Design review of a minibinder against PhnG

The target was alpha-D-ribose 1-methylphosphonate 5-triphosphate synthase subunit PhnG from Rhizobium meliloti.

Target sequence: MMDAAKTSDDAGVAQRREGMRLLARATLGELSLAWDAIDDKPEVAPVRGPETGLVMVRGKIGGGGDPFNLGEATVSRATVRLSTGEVGHGQLLGTDKARARLAAIFDALFQSAAHRASVEALHEQVAARLDAEDRRKAEETAATRVDFFTMVRGED

Starting binder sequence: SNFLILIDIDKLFIPDGSGISQDLFDEVVETALFYVAMGYTDPESTRDLEQELKDLLNDNGVPVERVEVEFFDPDNQ

The two are predicted to dock like this:
């Protein structure tokens, strides 16, 4: 009994995670048009943000030296609650707070039986565009003969 | 209110200073953001994130011994 319920929750979390990944890659136009098309919109209350933050990745080579900065990313996040009770999170690379808020709204709508099909259609639209972009980039890379497997910096 | 996620990668063995690819870096960042968004920031969940990041880096040719993650959210502390 409990194992079956936990397994269902895990599969639901994995599906939600993939949906959140796609929403983070949706354009503002895709999100705005999809939102405009939602019938019987629930009211949306902010819970957190939209706000920016920072992810810092540091590394060190063995021997106990001080860490050094490998890279930084400015990120945006938002959390909203729908009047129907669902809580949604949006998070993405960059500073586009409006996209983060809309991503949070669609993550919440994904949990609603009334709206899930509309959110799945948005997921499919985004996935199809990303797949087409990846295919085009692969074709351009093959045609360009650019060698990316090694970046050798001269030492002095 | 700005939040900070700090990811420390221990024992990198990239002697020519080439770092990691932008695609891999972005995936590291996005993985951490998912855990934060879901509220998976308790110690057990943080260990799962650290292991997931370690596996991601190793699977992409960046051998690492340990990944450590800290969360700083000024609204919480």
């Amino acid at each position: 009994m409990m194992d079956a319920a936990k397994t269902s929750d895990d599969a639901g979390v994995a599906q939600r995670r993939e949906g959140m990944r796609l929403l983070a890659r949706a354009t503002l136009g895709e999100l705005s048009l999809a939102w405009d098309a939602i019938d019987d919109k629930p009211e949306v209350a902010p819970v957190r943000g939209p706000e920016t933050g920072l992810v810092m990745v540091r590394g060190k080579i063995g021997g106990g030296g001080d860490p050094f900065n490998l890279g930084e990313a400015t990120v945006s996040r938002a959390t909203v609650r729908l009047s129907t009770g669902e809580v949604g999170h949006g998070q993405l690379l960059g500073t586009d707070k409006a996209r983060a808020r809309l991503a949070a709204i669609f993550d919440a709508l994904f949990q609603s039986a009334a709206h899930r099909a509309s959110v799945e259609a948005l997921h499919e639209q985004v996935a199809a565009r990303l797949d087409a972009e990846d295919r085009r980039k692969a074709e351009e890379t093959a045609a360009t003969r650019v060698d990316f497997f090694t970046m050798v910096r001269g030492e002095d | 209110s700005n939040f900070l996620i700090l990811i420390d990668i221990d024992k990198l063995f990239i002697p020519d200073g080439s770092g990691i690819s932008q695609d891999l870096f972005d995936e590291v960042v996005e993985t951490a953001l998912f855990y934060v968004a879901m509220g998976y920031t308790d110690p057990e969940s943080t260990r799962d994130l650290e292991q997931e990041l370690k596996d991601l880096l190793n699977d992409n040719g960046v051998p690492v011994e340990r990944v450590e993650v800290e969360f700083f959210d000024p609204d919480n502390q």

All structures and effects described here were computed from models of the binding interface, not measured.

The first mutant, Phe3→Trp + Asp10→Glu + Leu12→Asn + Asp16→Phe, scored below the starting design. Binder Trp3 added hydrogen bonds to target Glu51 and Thr52, and binder Phe16 reached target Ile61, Phe68 and Leu70. However, binder Asn12 gave up leucine's backbone pairing with target Lys60 and its contact with Leu70, which may have outweighed those gains.

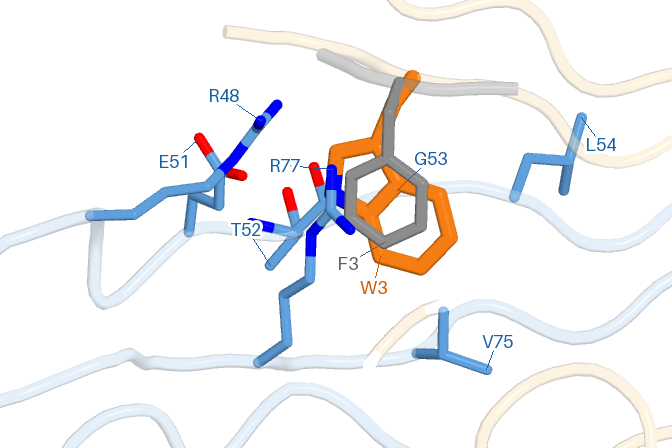
Phe3→Trp near target Glu51 and Thr52, with the old side chain gray, the new one orange and target residues blue. These views use one predicted model apiece and draw its polar contacts as dashes; the discussion ignores those that don't recur across predictions.

Leu6→Ile + Ile7→Val + Asp8→Ile + Asp16→Glu was predicted to bind worse than the start. Binder Val7 preserved the backbone bonds to target Met56 and Arg58, but Ile6 largely withdrew from Met56, and uncharged Ile8 could not keep the salt bridge to Arg58. Either loss could have contributed.

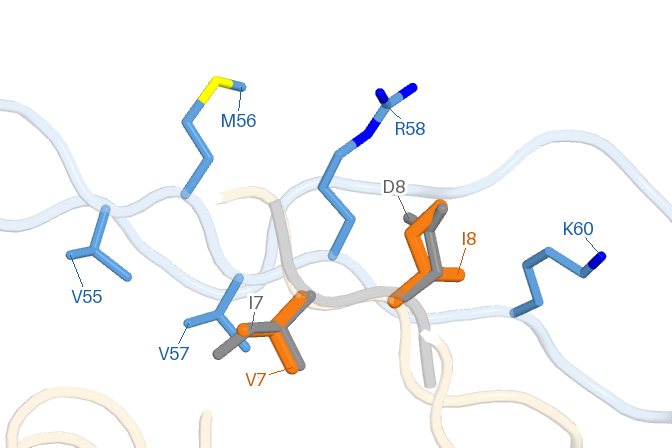
Ile7→Val and Asp8→Ile beside target Val57, Arg58 and Lys60.

Ser1→Asn + Phe3→Tyr + Ile14→Phe + Glu52→Gln scored far below the start. Binder Phe3 had rested against target Val75 and Arg77, and binder Glu52 had paired its charge with target Arg17. The mutant could not be placed reliably, so its contacts offered no explanation.

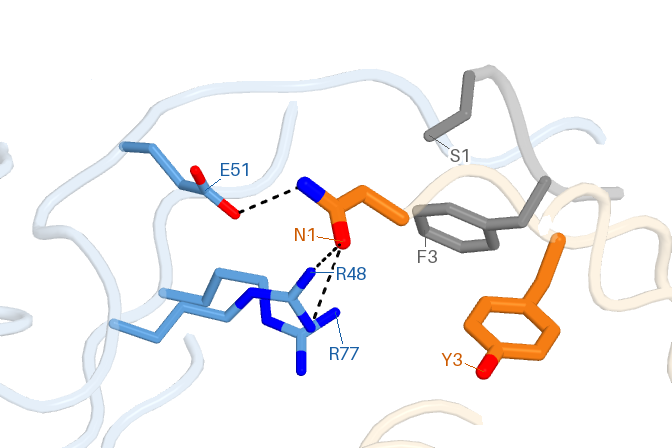
Phe3→Tyr and Ser1→Asn near target Glu51 and Arg77, with the old binder overlaid on the new pose.

Asn2→Gln + Phe3→Leu + Ile9→Ser + Phe34→Ser was expected to hurt greatly. The binder moved, and its Ser9 lost isoleucine's packing against target Val57 and backbone pairing with Arg58. Binder Ile5 also lost its bond to target Leu54. A small polar serine probably covered the nonpolar Val57 poorly.

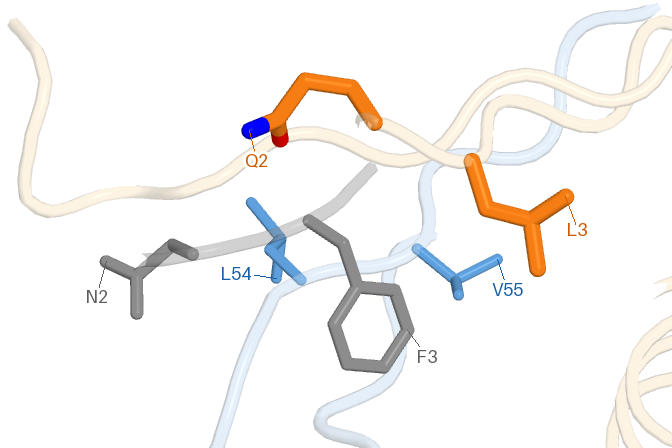
Phe3→Leu and Asn2→Gln near target Leu54 and Val55, with the old binder overlaid on the new pose.

Ile5→Phe + Asp10→Gln + Val28→Leu + Thr31→Leu was predicted to bind far worse than the start. Binder Phe5 still met target Val55 but no longer bonded to the Leu54 backbone, and binder Phe3 left target Thr52 and Gly53. The bulkier ring may have disturbed this segment, while the new leucines offered almost no contact.

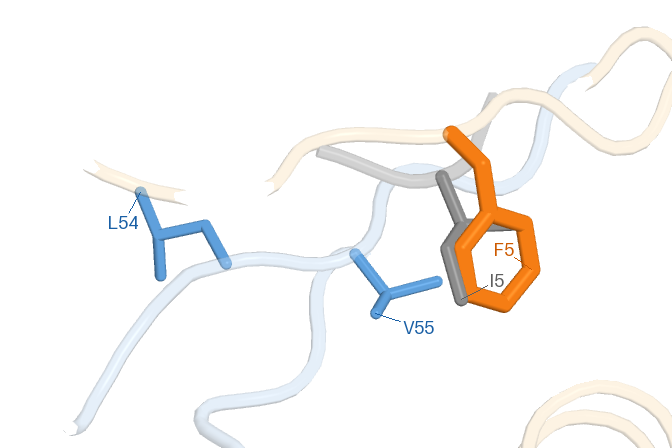
Ile5→Phe beside target Leu54 and Val55.

Ile5→Ser + Ile7→Val + Glu30→Gln + Met38→Glu scored far below the start. The changes trimmed side chains that had covered target Val55 and Val57, neutralized the partner of target Arg25, and put a charge where methionine had met target Met20. No dependable pose emerged to show which mattered.

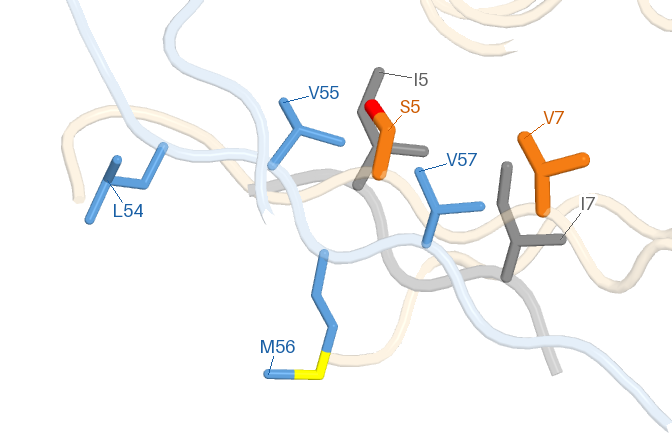
Ile7→Val and Ile5→Ser near target Val55 and Val57.

Ile5→Leu + Lys11→Ile + Leu12→Tyr + Asp26→Glu was predicted to bind better and replaced the start as the incumbent. The binder strand slid by about two residues. Its Ile11 now covered target Val57 and paired with the Arg58 and Lys60 backbones, as binder Ile9 had done. Binder Tyr12 hydrogen-bonded to target Lys60, while Glu26 stayed against target Leu93. Isoleucine is nonpolar and favors strands, so it plausibly suited this alignment, although the four changes were not separated.

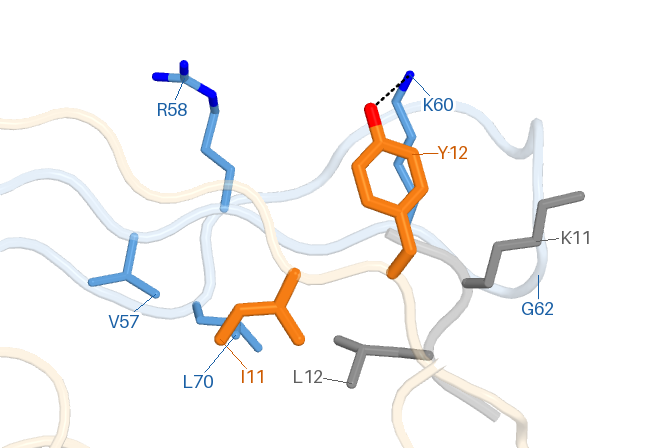
Lys11→Ile and Leu12→Tyr near target Val57, Arg58 and Lys60, with the old binder overlaid on the new pose.

Asp8→Phe + Ile9→Leu + Pro15→Ile + Phe25→Tyr scored far below the new incumbent. Binder Tyr25 gained hydrogen bonds to the backbone of target Gly71 and Glu72. But the pose changed, binder Phe8 forfeited the salt bridge to target Arg58, and binder Leu9 lost backbone pairing with target Met56. Disrupted strand pairing seemed a likely cost.

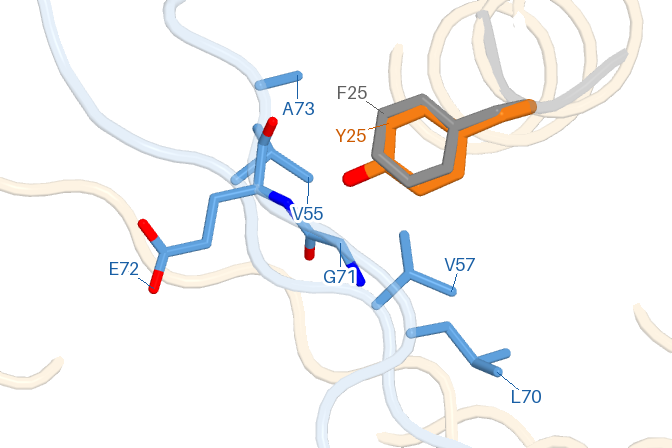
Phe25→Tyr beside target Val57, Gly71 and Glu72.

Val36→Leu was expected to help slightly and was carried forward. Both side chains only grazed target Arg77, and binder Leu5 lost its contact with target Met56, so the contacts did not explain the gain.

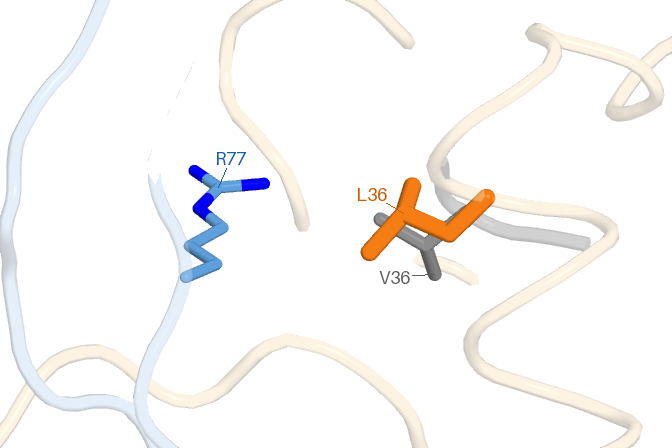
Val36→Leu near target Arg77.

Tyr12→Glu + Glu26→Ile + Leu36→Trp + Glu52→Tyr was predicted to bind worse than the incumbent. The larger binder Trp36 reached target Arg48 and Arg77. Two salt bridges disappeared, however, from binder Glu52 to target Arg17 and from binder Asp10 to target Arg58, and binder Ile11 left target Val57. The added packing apparently did not compensate.

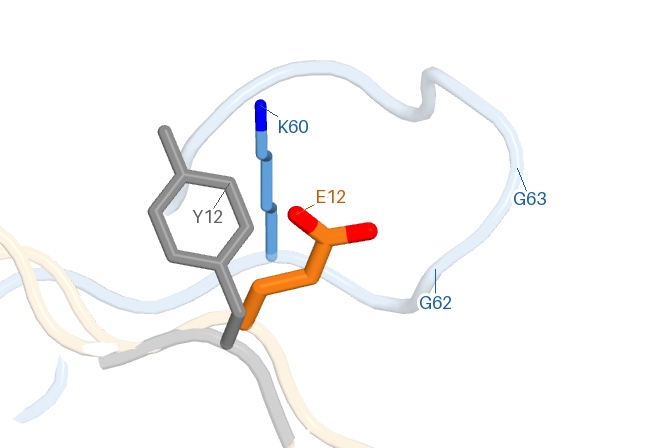
Tyr12→Glu beside target Lys60 and Gly62.

Phe3→Leu + Leu4→Asn + Asp8→Ile + Phe34→Trp scored slightly above the incumbent and took its place. Binder Trp34 kept the contacts with target Arg17 and Met20 and extended to Val13. Binder Leu3 settled against target Thr52 and Gly53, and Asn4 kept the backbone bond to target Leu54. Binder Ile8 traded a salt bridge for packing against target Arg58, perhaps affordable because binder Asp10 supplied the charge in this alignment. No single change could be credited.

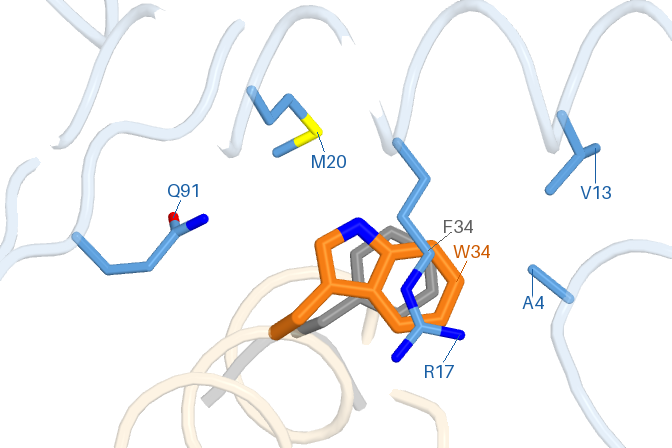
Phe34→Trp beside target Val13, Arg17 and Met20.

Leu6→Phe + Trp34→Glu + Glu52→Val + Glu65→His was expected to hurt. Binder Glu34 took over the salt bridge to target Arg17 from position 52, but abandoned target Val13 and Met20. Uncovering that nonpolar patch may have cost more than binder Phe6 gained by spreading onto target Glu51, Thr52 and Val75.

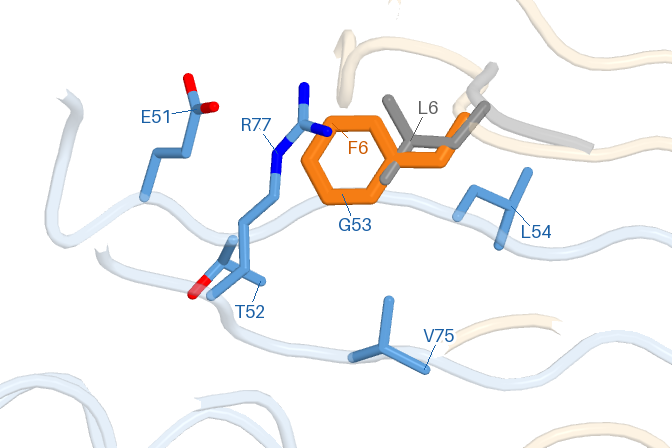
Leu6→Phe near target Glu51, Val75 and Arg77.

With Glu30→His + Leu33→Asp + Met38→Thr + Gln51→Met, the design scored below the incumbent. Binder His30 and Asp33 both hydrogen-bonded to target Gln91, and Asp33 formed a salt bridge with target Arg77. In exchange, position 30 lost its bridge to target Arg25, and position 38 left target Arg16 and Met20. Polar groups must shed water to pair, which may have limited the value of the new bonds.

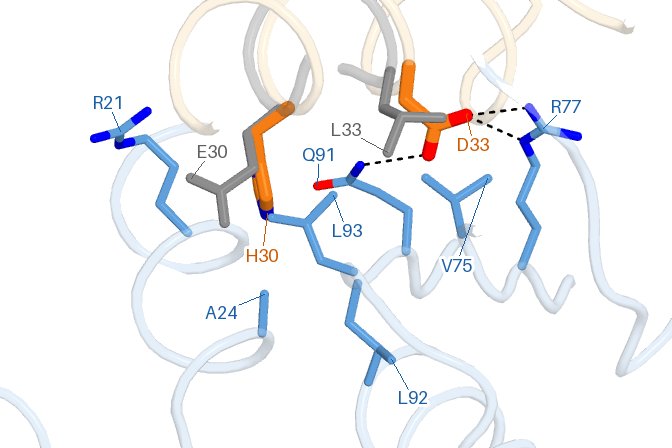
Leu33→Asp and Glu30→His near target Val75, Arg77 and Gln91.

Phe13→Ser scored about level with the incumbent and was not kept. The ring had lain against target Gly59 and Leu70, whereas serine contacted target Lys60 and hydrogen-bonded to its backbone. Binder Ile11 picked up target Leu70, possibly making the ring dispensable.

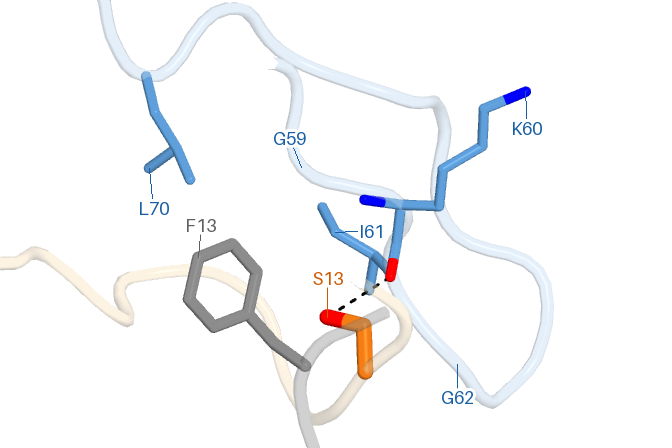
Phe13→Ser beside target Gly59, Lys60 and Leu70.

Leu5→Ile + Tyr12→Pro + Glu26→Asp + Leu36→Gln was predicted to bind slightly worse. The binder shifted, and its Ile5 paired with target Leu54 and Met56 as in the starting design. Binder Pro12, which cannot donate a hydrogen bond, lacked tyrosine's interaction with target Lys60. That loss or the realignment could have explained the small decline.

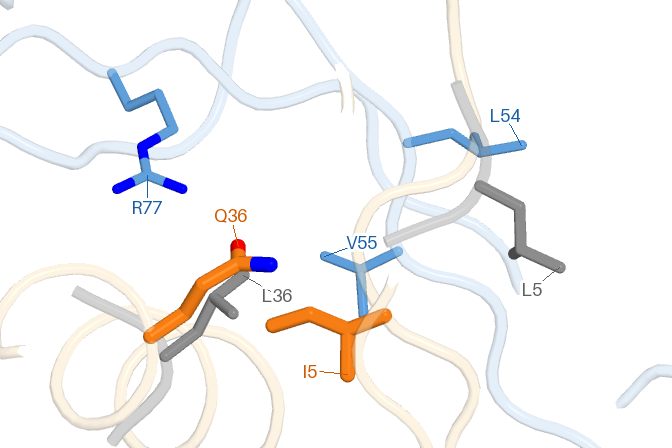
Leu5→Ile and Leu36→Gln near target Leu54, Val55 and Arg77, with the old binder overlaid on the new pose.

For Asn4→Glu + Leu6→Ile + Pro15→Asp + Trp34→Phe, predicted binding was essentially unchanged, and the incumbent stayed. Binder positions 4 and 6 retained their backbone bonds to target Leu54 despite the new side chains. Binder Phe34 reached target Val13, Arg17 and Met20 just as tryptophan had, suggesting that either ring could serve.

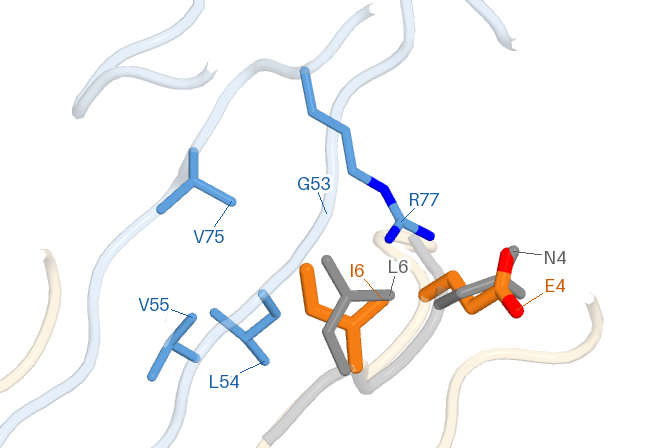
Leu6→Ile and Asn4→Glu beside target Leu54, Val55 and Arg77.

Ile11→Tyr was expected neither to help nor to hurt and was not adopted. In a shifted pose, binder Tyr11 left target Val57 for Phe68 and Leu70, pairing with the target backbone at Lys60 and Gly62. The strand seemed able to accommodate the ring by finding a comparable alignment.

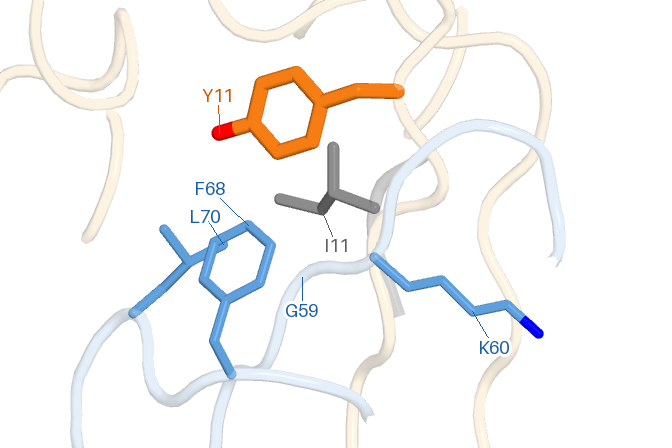
Ile11→Tyr near target Lys60, Phe68 and Leu70, with the old binder overlaid on the new pose.

Leu3→Asn + Ile9→Asp + Val29→Met + Glu30→Ile scored far below the incumbent. The binder moved, and its Asp9 lost both the packing against target Val57 and the backbone bonds to Met56 and Arg58. Binder Ile30 touched target Arg25 but could not pair with its charge. Reversing the polarity at both sites probably suited neither.

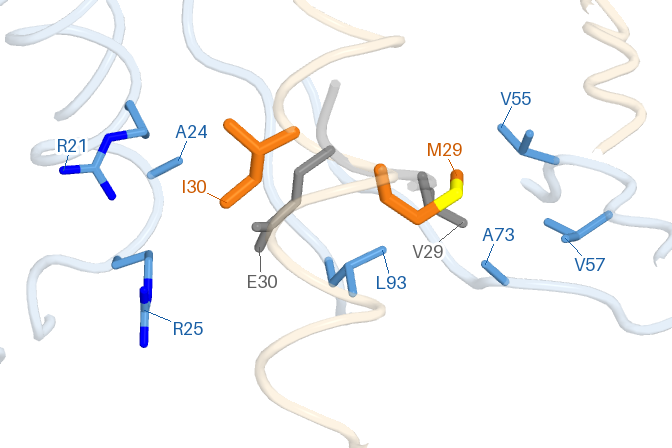
Val29→Met and Glu30→Ile near target Arg25, Val55 and Leu93.

Ile9→Ser + Asp23→Gln + Glu30→Trp + Arg66→Thr was predicted to bind far worse. The binder docked differently, its Ser9 made no lasting contact, and positions 23 and 30 lost their salt bridges to target Lys137 and Arg25. Binder Trp30 lay across target Arg17, Met20, Arg21 and Ala24, but this broad contact apparently could not replace those anchors.

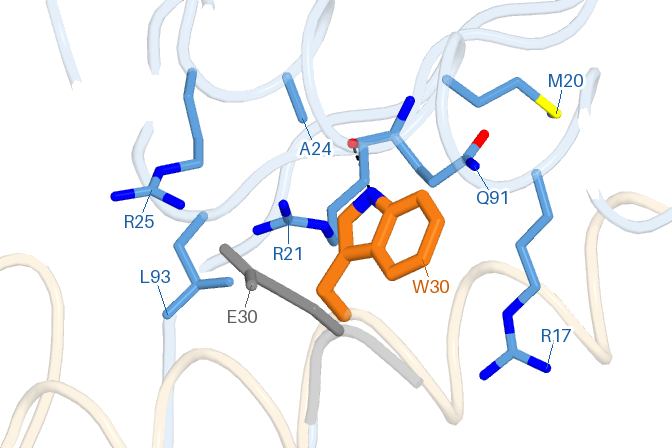
Glu30→Trp near target Met20, Arg21, Arg25 and Gln91.

The best design overall carried Phe3→Leu + Leu4→Asn + Ile5→Leu + Asp8→Ile + Lys11→Ile + Leu12→Tyr + Asp26→Glu + Phe34→Trp + Val36→Leu. It was predicted to bind far better than the start, with a confidently modelled interface.

Final binder sequence: SNLNLLIIIDIYFIPDGSGISQDLFEEVVETALWYLAMGYTDPESTRDLEQELKDLLNDNGVPVERVEVEFFDPDNQ

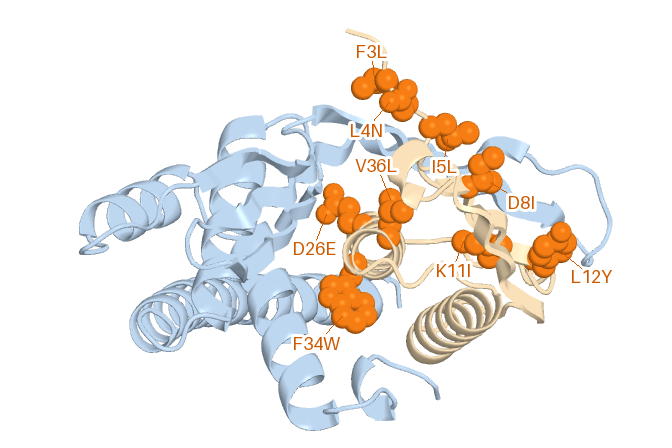
The final complex, with the target pale blue, the binder pale orange and side chains that differ from the start as orange spheres.

The predictions favored a binder strand paired backbone to backbone with target Leu54 through Lys60, with binder Ile7, Ile9 and Ile11 covering target Val55 and Val57. Every mutant that replaced binder Ile9, even with leucine, scored far below its incumbent, although none changed it alone. Binder Asp10 and Tyr12 provided polar partners for target Arg58 and Lys60, while position 11 tolerated tyrosine and position 13 tolerated serine.

On the binder helices, the predictions favored nonpolar residues at 29, 33 and 38, facing target Val55, Val75 and Met20 respectively, and an aromatic ring at 34 against target Val13, Arg17 and Met20. They also favored glutamates at 30 and 52, opposite target Arg25 and Arg17. These preferences were inferred from combined changes. The patterns to avoid were small polar or charged residues at the nonpolar anchors, and extra bulk gained at the expense of strand pairing or those salt bridges.